Side-chain replacements in a minibinder against BT_0257

Our target is the nucleoid-associated protein BT_0257 from Bartonella tribocorum.

Here is its sequence: MREMMSMMKKAKEMQERMQKIQEEMANLQATGTAGGDLVSITLNGKNIITAIQIDPSLLKPEEAEILEDLIMAAYNEARAKIDNALEEKTKSMTAGLPLPSGFKLPF

And here is the starting binder: SPIVLEAQDFSPEAERRLLERARRRAARRGGSDDDTRRALSRMFVDAFVRGDKEEAFLAFVVLIEHRERVAQ

Predicted starting complex, target first:
Amino acid sequence: MREMMSMMKKAKEMQERMQKIQEEMANLQATGTAGGDLVSITLNGKNIITAIQIDPSLLKPEEAEILEDLIMAAYNEARAKIDNALEEKTKSMTAGLPLPSGFKLPF
Amino acid sequence: SPIVLEAQDFSPEAERRLLERARRRAARRGGSDDDTRRALSRMFVDAFVRGDKEEAFLAFVVLIEHRERVAQ
Repeated sequence: MREMMSMMKKAKEMQERMQKIQEEMANLQATGTAGGDLVSITLNGKNIITAIQIDPSLLKPEEAEILEDLIMAAYNEARAKIDNALEEKTKSMTAGLPLPSGFKLPF
Repeated sequence: SPIVLEAQDFSPEAERRLLERARRRAARRGGSDDDTRRALSRMFVDAFVRGDKEEAFLAFVVLIEHRERVAQ
């Protein structure tokens, strides 16, 4: 048993750390709002919608166009926030890791 | 009162089936992307009013995805 076994152990530890980082990223959440508090949408780090709030005043036929616009605005804000949170978390969690040049994280 | 949502299982198949339903309704009126959007919005509101949280949540997600695709 040689340096190849030691390198395989280190590679496995790095893989486990990367997987843990990826899980923590997937659990991040961010909320976007529009129309004040009329529409709120929450995304997780996988960009899955985990919560929706819509004010009942928007659930009328005459409000259909504004409801749709507010949905998209809230969603876009949530997406921007989650992208920023993922970027911040990635910098924090990979600080000091011995990553090779050009290494891309799986998230 | 706001929609209360639990974590939902989303399959791409369920999303595709709901979008297909919306497109079939839209086809009766011309089949435009705007007709599809209207069908999705109506399906969302109807499901919400009936308390069908699963269909309401799914229709909401599909509506967002449809609006994003058209905006590109």

All the structures and binding effects we discuss are predicted by computation, and none is measured in a laboratory.

We begin with the binder replacement Leu5Arg. Leu5 sits on the binder's strand, resting against the target's Ile52. Predicted affinity falls, so the starting design remains the running best. The variant cannot be placed reliably on the target, perhaps because a long, charged side chain is a poor partner for isoleucine.

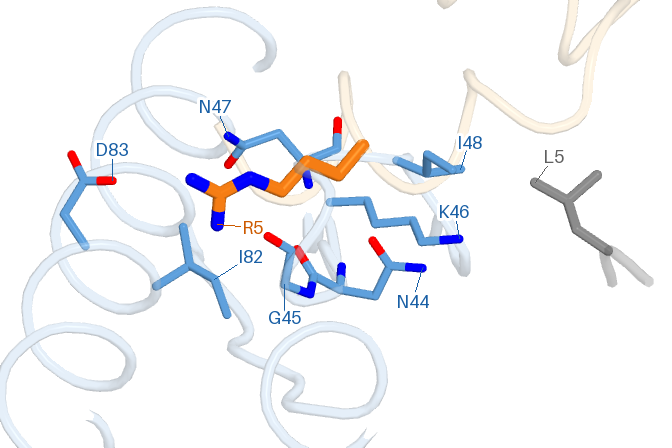
Leu5Arg is laid onto the earlier pose near target Lys46, Asn47 and Ile48, with the old side chain gray, the new one orange and target residues blue. The close-ups each come from a single predicted structure, whose polar contacts are dashed; the description keeps to bonds found in a majority of the models.

Round two tries Leu63Glu in the binder's third helix, where the leucine just grazes target Glu68 and Ile71. Again predicted affinity falls, and we keep the leucine. No dependable binding arrangement emerges; the new carboxylate may be repelled by the target's glutamate.

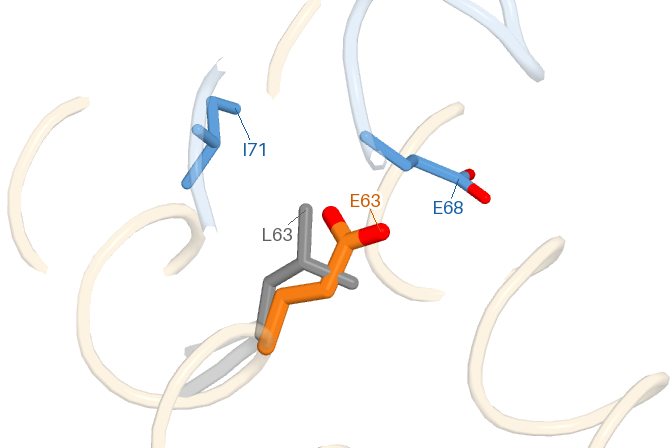
Leu63Glu is laid onto the earlier pose beside target Glu68 and Ile71.

On the same helix comes Val61Tyr. This valine makes only light contact with target Ile49. The result is a fall in predicted affinity, and valine stays. The modelled complex is uncertain, so we can only suspect that the ring is too bulky here.

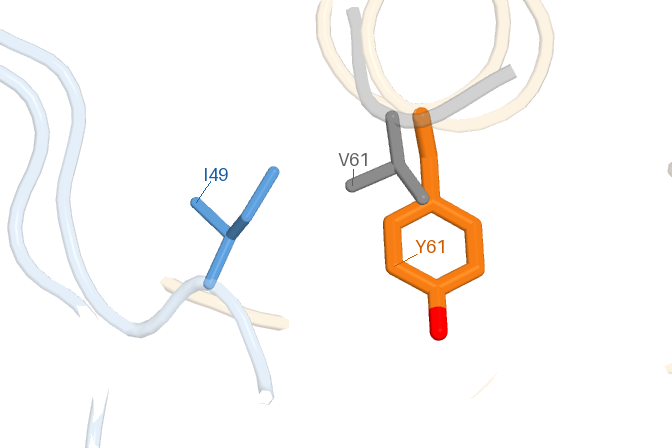
Val61Tyr appears next to target Ile49.

Round four moves to the binder's second helix with Phe44Leu, where the ring lies against target Ile54. Predicted affinity rises sharply, giving us a new running best. The leucine only brushes target Leu67 and Ile71, but binder Ile3, Val45 and Phe48 now reach target Leu59, Lys60 and Ile54, respectively, while binder Arg67 stops packing against target Glu68. The smaller side chain probably lets its neighbours settle closer.

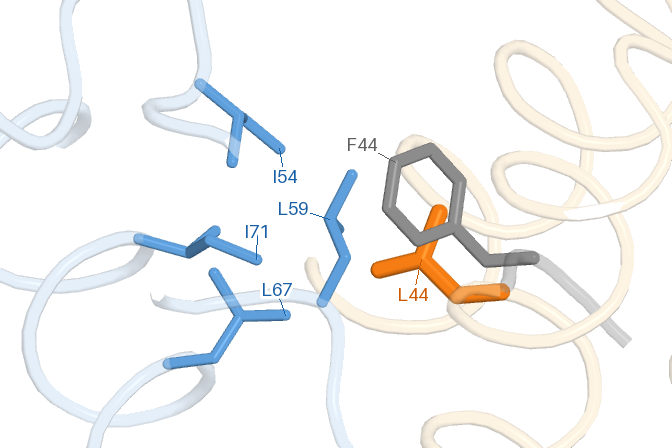
Phe44Leu is shown among target Ile54, Leu59, Leu67 and Ile71.

Carrying Leu44 forward, we try Ile3Leu/Glu68Asp. Binder Ile3 shares a backbone hydrogen bond with target Ile54 and touches Leu59, while the binder's own Glu68 leans on target Tyr75. Predicted affinity falls, and neither replacement is kept. Leu3 preserves the old contacts, whereas Asp68 hardly reaches target Met72 and Tyr75. The shorter acid may be responsible, but the pair does not separate the effects.

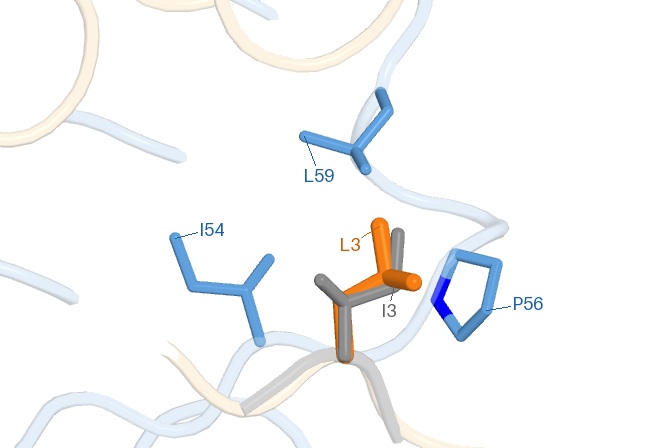
Ile3Leu is drawn with target Ile54, Pro56 and Leu59.

Round six is Phe57Glu, in the third helix, where the ring covers target Ile49 and Ile52. We see a steep fall in predicted affinity, so Phe57 stays. The variant has no convincing placement, plausibly because burying a charge against isoleucines strips away its water without offering a partner.

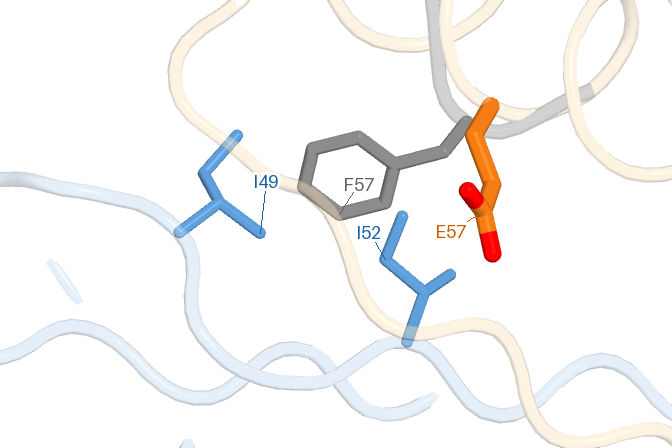
Phe57Glu appears beside target Ile49 and Ile52.

Next is Phe48Trp, at a second-helix position that contacts target Ile54 and Leu59. Predicted affinity falls a long way, and the running best stands. Tryptophan keeps those partners and adds target Ile52, but binder Ile3 loses target Leu59. The larger ring may crowd the neighbouring strand, so an added contact need not be a gain.

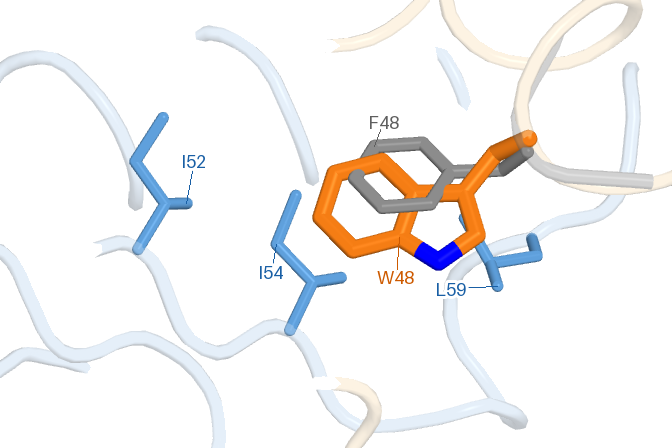
Phe48Trp is shown with target Ile52, Ile54 and Leu59.

Round eight brings Phe60Tyr. From the third helix, Phe60 reaches into a cluster of target isoleucines: Ile41, Ile49, Ile52, Ile54 and Ile71. Predicted affinity falls sharply, and tyrosine is discarded. We get no trustworthy structure, but the likely difficulty is an extra hydroxyl in a tight, nonpolar space.

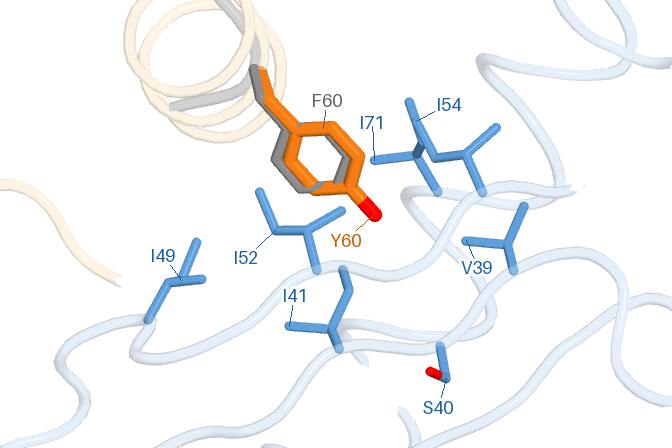
Phe60Tyr is drawn among target Ile41, Ile49, Ile52, Ile54 and Ile71.

Back on the strand, Ile3Ala changes the residue that pairs with the backbone of target Ile54 and touches Leu59. There is a fall in predicted affinity, so we retain isoleucine. Alanine keeps the hydrogen bond but cannot reach Leu59, suggesting that the side chain contributes beyond the backbone pairing.

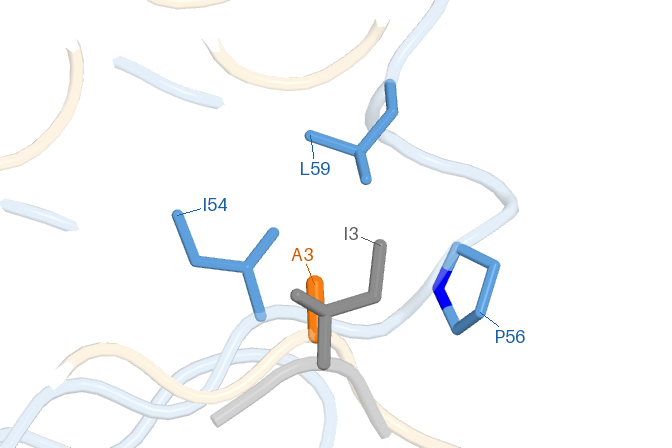
Ile3Ala appears with target Ile54, Pro56 and Leu59.

Round ten tests Arg42Met on the second helix, where arginine skims target Pro61. Predicted affinity is essentially unchanged, and we stay with arginine. Methionine does sit more fully against the proline, but that contact apparently adds little.

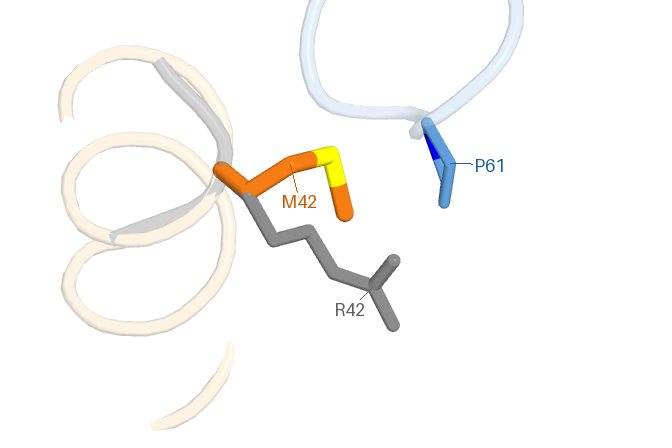
Arg42Met is shown beside target Pro61.

Now consider Arg37Phe, also on the second helix. Arg37 lies along target Glu68 and forms a salt bridge with it. Predicted affinity falls steeply, leaving the running best as it is. The binder's position becomes uncertain. Phenylalanine cannot pair with a carboxylate, so the lost charge is a reasonable explanation.

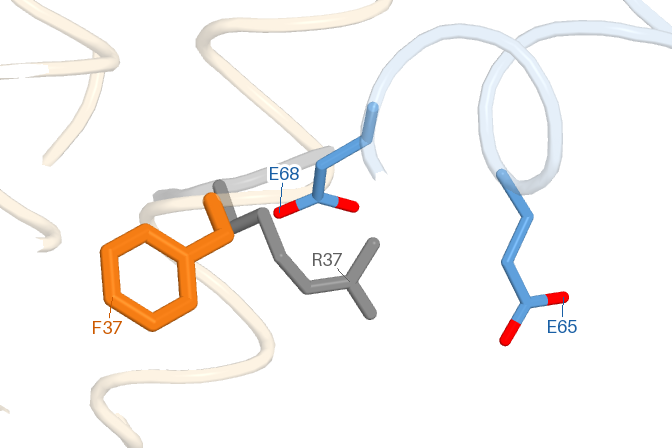
Arg37Phe is drawn near target Glu65 and Glu68.

Round twelve, Phe57Trp, revisits the ring over target Ile49 and Ile52. Predicted affinity falls, and we keep phenylalanine. Tryptophan spreads onto target Thr50 and Ala51 as well, but binder Phe60 loses target Ile54, binder Ile64 loses target Met72, and binder Arg67 loses its salt bridge to target Asp69. The extra bulk seems to shift the third helix.

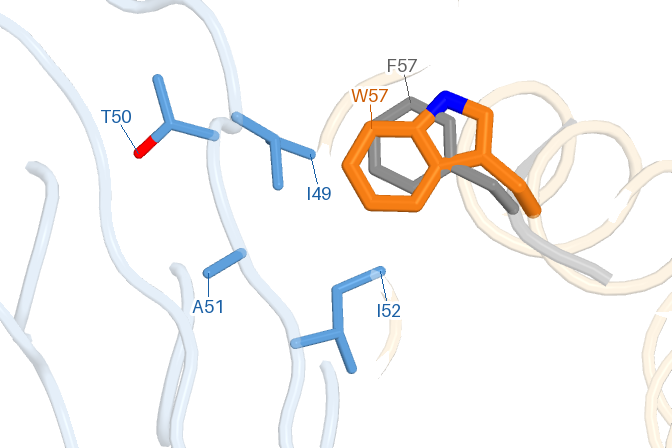
Phe57Trp appears with target Ile49, Thr50, Ala51 and Ile52.

Pro2Ile takes us to the loop before the strand, where proline lightly touches the target from Gln53 to Pro56. Here predicted affinity falls, so proline remains. Isoleucine makes firmer contact with target Gln53, and the contacts alone do not explain the loss.

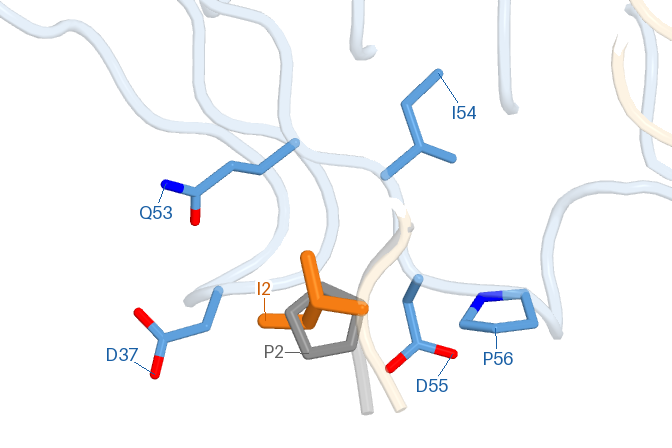
Pro2Ile is shown near target Gln53, Ile54, Asp55 and Pro56.

Round fourteen combines Ala7Gly/Leu63Ala. Ala7, in a loop, rests on target Thr50 and shares a backbone hydrogen bond with it; Leu63 grazes target Glu68 and Ile71. The fall in predicted affinity is large, and both replacements are dropped. Gly7 retains only the hydrogen bond and Ala63 has no lasting contact, although binder Val45 gains target Pro61. Lost packing or a floppier loop could be to blame, and we cannot single out either replacement.

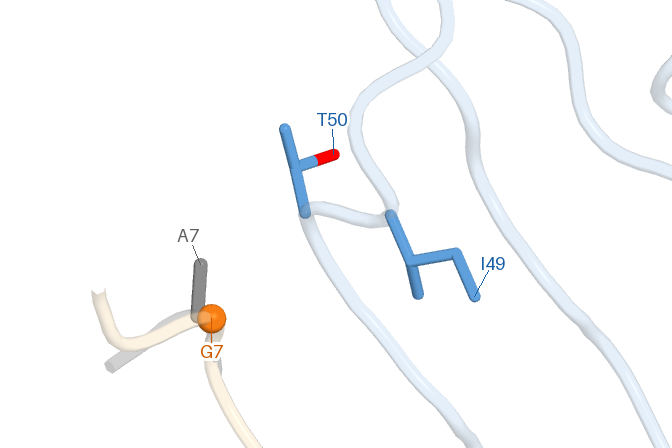
Ala7Gly is drawn beside target Ile49 and Thr50.

With Phe60Ala we return to the ring among target Ile41, Ile49, Ile52, Ile54 and Ile71. Predicted affinity rises, and this becomes the running best. Alanine merely brushes target Ile52, yet binder Ser41, Leu44 and Leu63 now pack against target Ala64, Leu67 and Glu68, respectively. Together with the tyrosine result, this suggests that a ring here, however well surrounded, props the two surfaces apart.

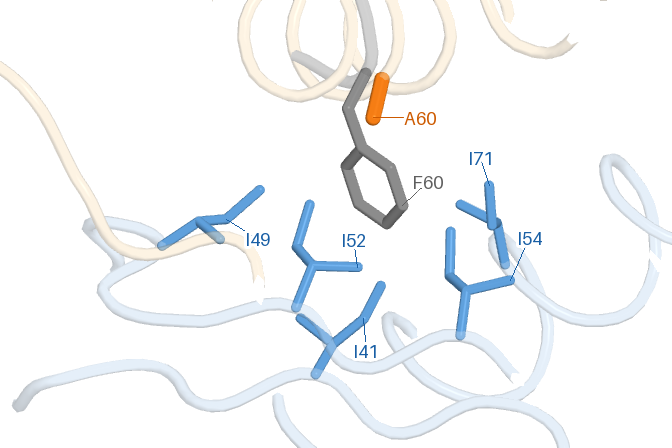
Phe60Ala appears among target Ile41, Ile49, Ile52, Ile54 and Ile71.

With Leu44 and Ala60 in place, round sixteen tries Leu5Tyr. The leucine meets target Ile52 through both its side chain and a backbone hydrogen bond. Predicted affinity falls, so Leu5 stays. Tyrosine keeps only the hydrogen bond. Binder Phe57 gains contacts and Ser41 changes its packing partner, while binder Ile3 loses target Pro56 and binder Leu44 loses target Leu67. Leucine's shape probably suits Ile52 better.

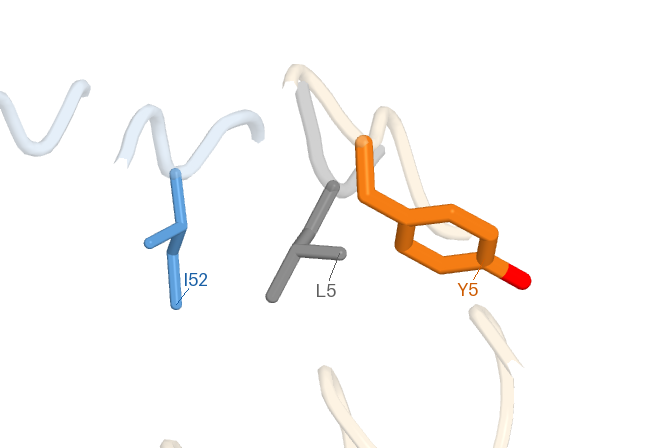
Leu5Tyr is shown with target Ile52.

Round seventeen makes two replacements in the second helix, Ser41Leu/Phe48Leu. Ser41 touches target Ala64 and hydrogen bonds to target Glu68, while Phe48 covers target Ile54 and Leu59. Predicted affinity rises, and both join the running best. Leu41 gives up the hydrogen bond and lies across target Ala64, Glu65 and Glu68; Leu48 keeps the ring's partners. Binder Val61 now packs against target Ile49, though binder Leu44, Val45 and Leu63 lose some packing. Broader coverage at 41 or less bulk at 48 could help, but neither is tested alone.

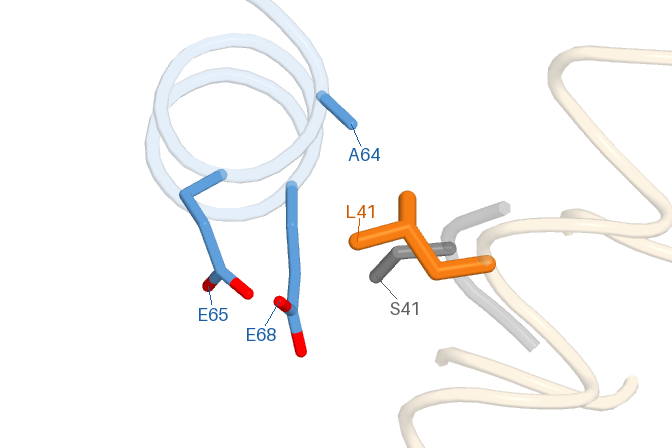
Ser41Leu is drawn with target Ala64, Glu65 and Glu68.

From there, Leu41Val shortens the side chain spanning target Ala64, Glu65 and Glu68. Predicted affinity holds about level, and leucine is retained. Valine still meets Ala64 and Glu68, so packing against Glu65 appears dispensable.

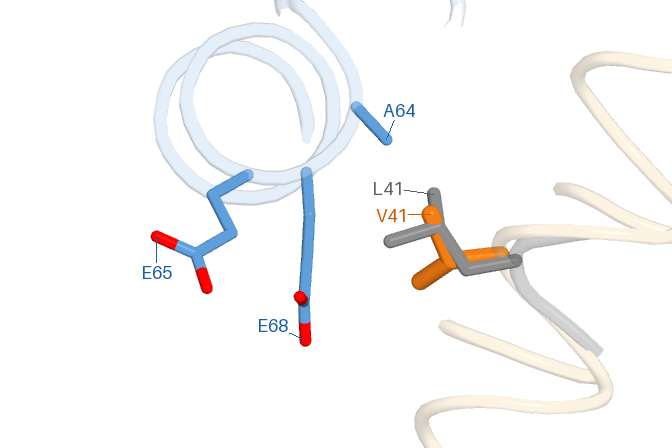
Leu41Val appears beside target Ala64, Glu65 and Glu68.

Round nineteen pairs Leu5Val/Leu48Met. Leu5 rests on target Ile52 and bonds to its backbone, and Leu48 contacts target Ile54 and Leu59. Predicted affinity falls, and both leucines stay. Val5 keeps only the backbone bond, while Met48 retains its partners. Binder Val45 gains target Leu59 as binder Ile3 loses it, and binder Leu41 loses target Glu65. The missing Ile52 packing echoes Leu5Tyr, although methionine may share the blame.

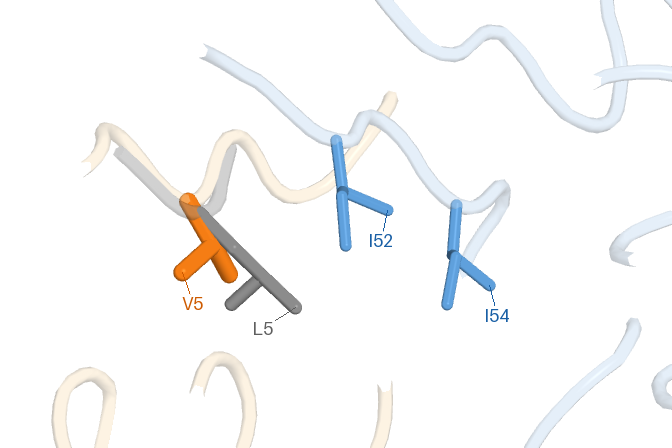
Leu5Val is shown near target Ile52 and Ile54.

The best design overall carries Ser41Leu/Phe44Leu/Phe48Leu/Phe60Ala. Its predicted affinity is far above that of the start, and its interface is modelled with confidence.

Here is its sequence: SPIVLEAQDFSPEAERRLLERARRRAARRGGSDDDTRRALLRMLVDALVRGDKEEAFLAAVVLIEHRERVAQ

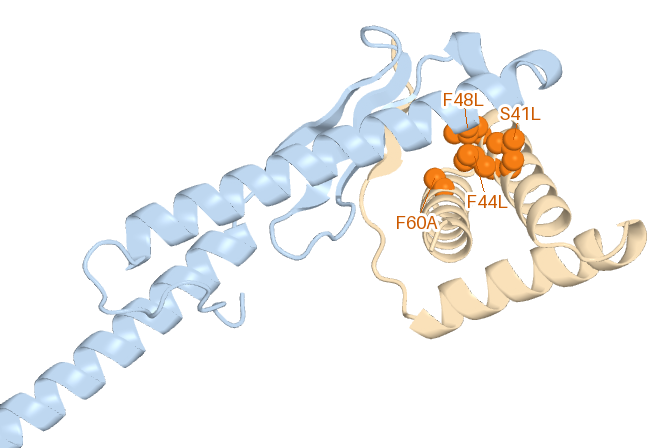
The whole complex shows the target in pale blue and the binder in pale orange, with the side chains of Ser41Leu/Phe44Leu/Phe48Leu/Phe60Ala as orange spheres.

So what does this target want? The predictions favor backbone pairing from binder Ile3, Leu5 and Ala7 to target Ile54, Ile52 and Thr50, backed by nonpolar side chains: Ile3 reaching target Pro56 and Leu59, and Leu5 covering Ile52. On the second helix, they favor a positive Arg37 facing target Glu65 and Glu68, leucine or valine at 41, and medium-sized hydrophobic residues at 44 and 48. On the third, they favor Phe57 and Val61 over target Ile49, with a small alanine at 60. The best design also sets binder Ile64 against target Ile71, Met72 and Tyr75, and pairs binder Arg67 with target Glu68.

They argue against charges facing the target's isoleucines, tyrosine at 5, 60 or 61, tryptophan at 48 or 57, and trading Arg37 for a ring. Above all, the predictions favor side chains compact enough to let their neighbours reach the target too.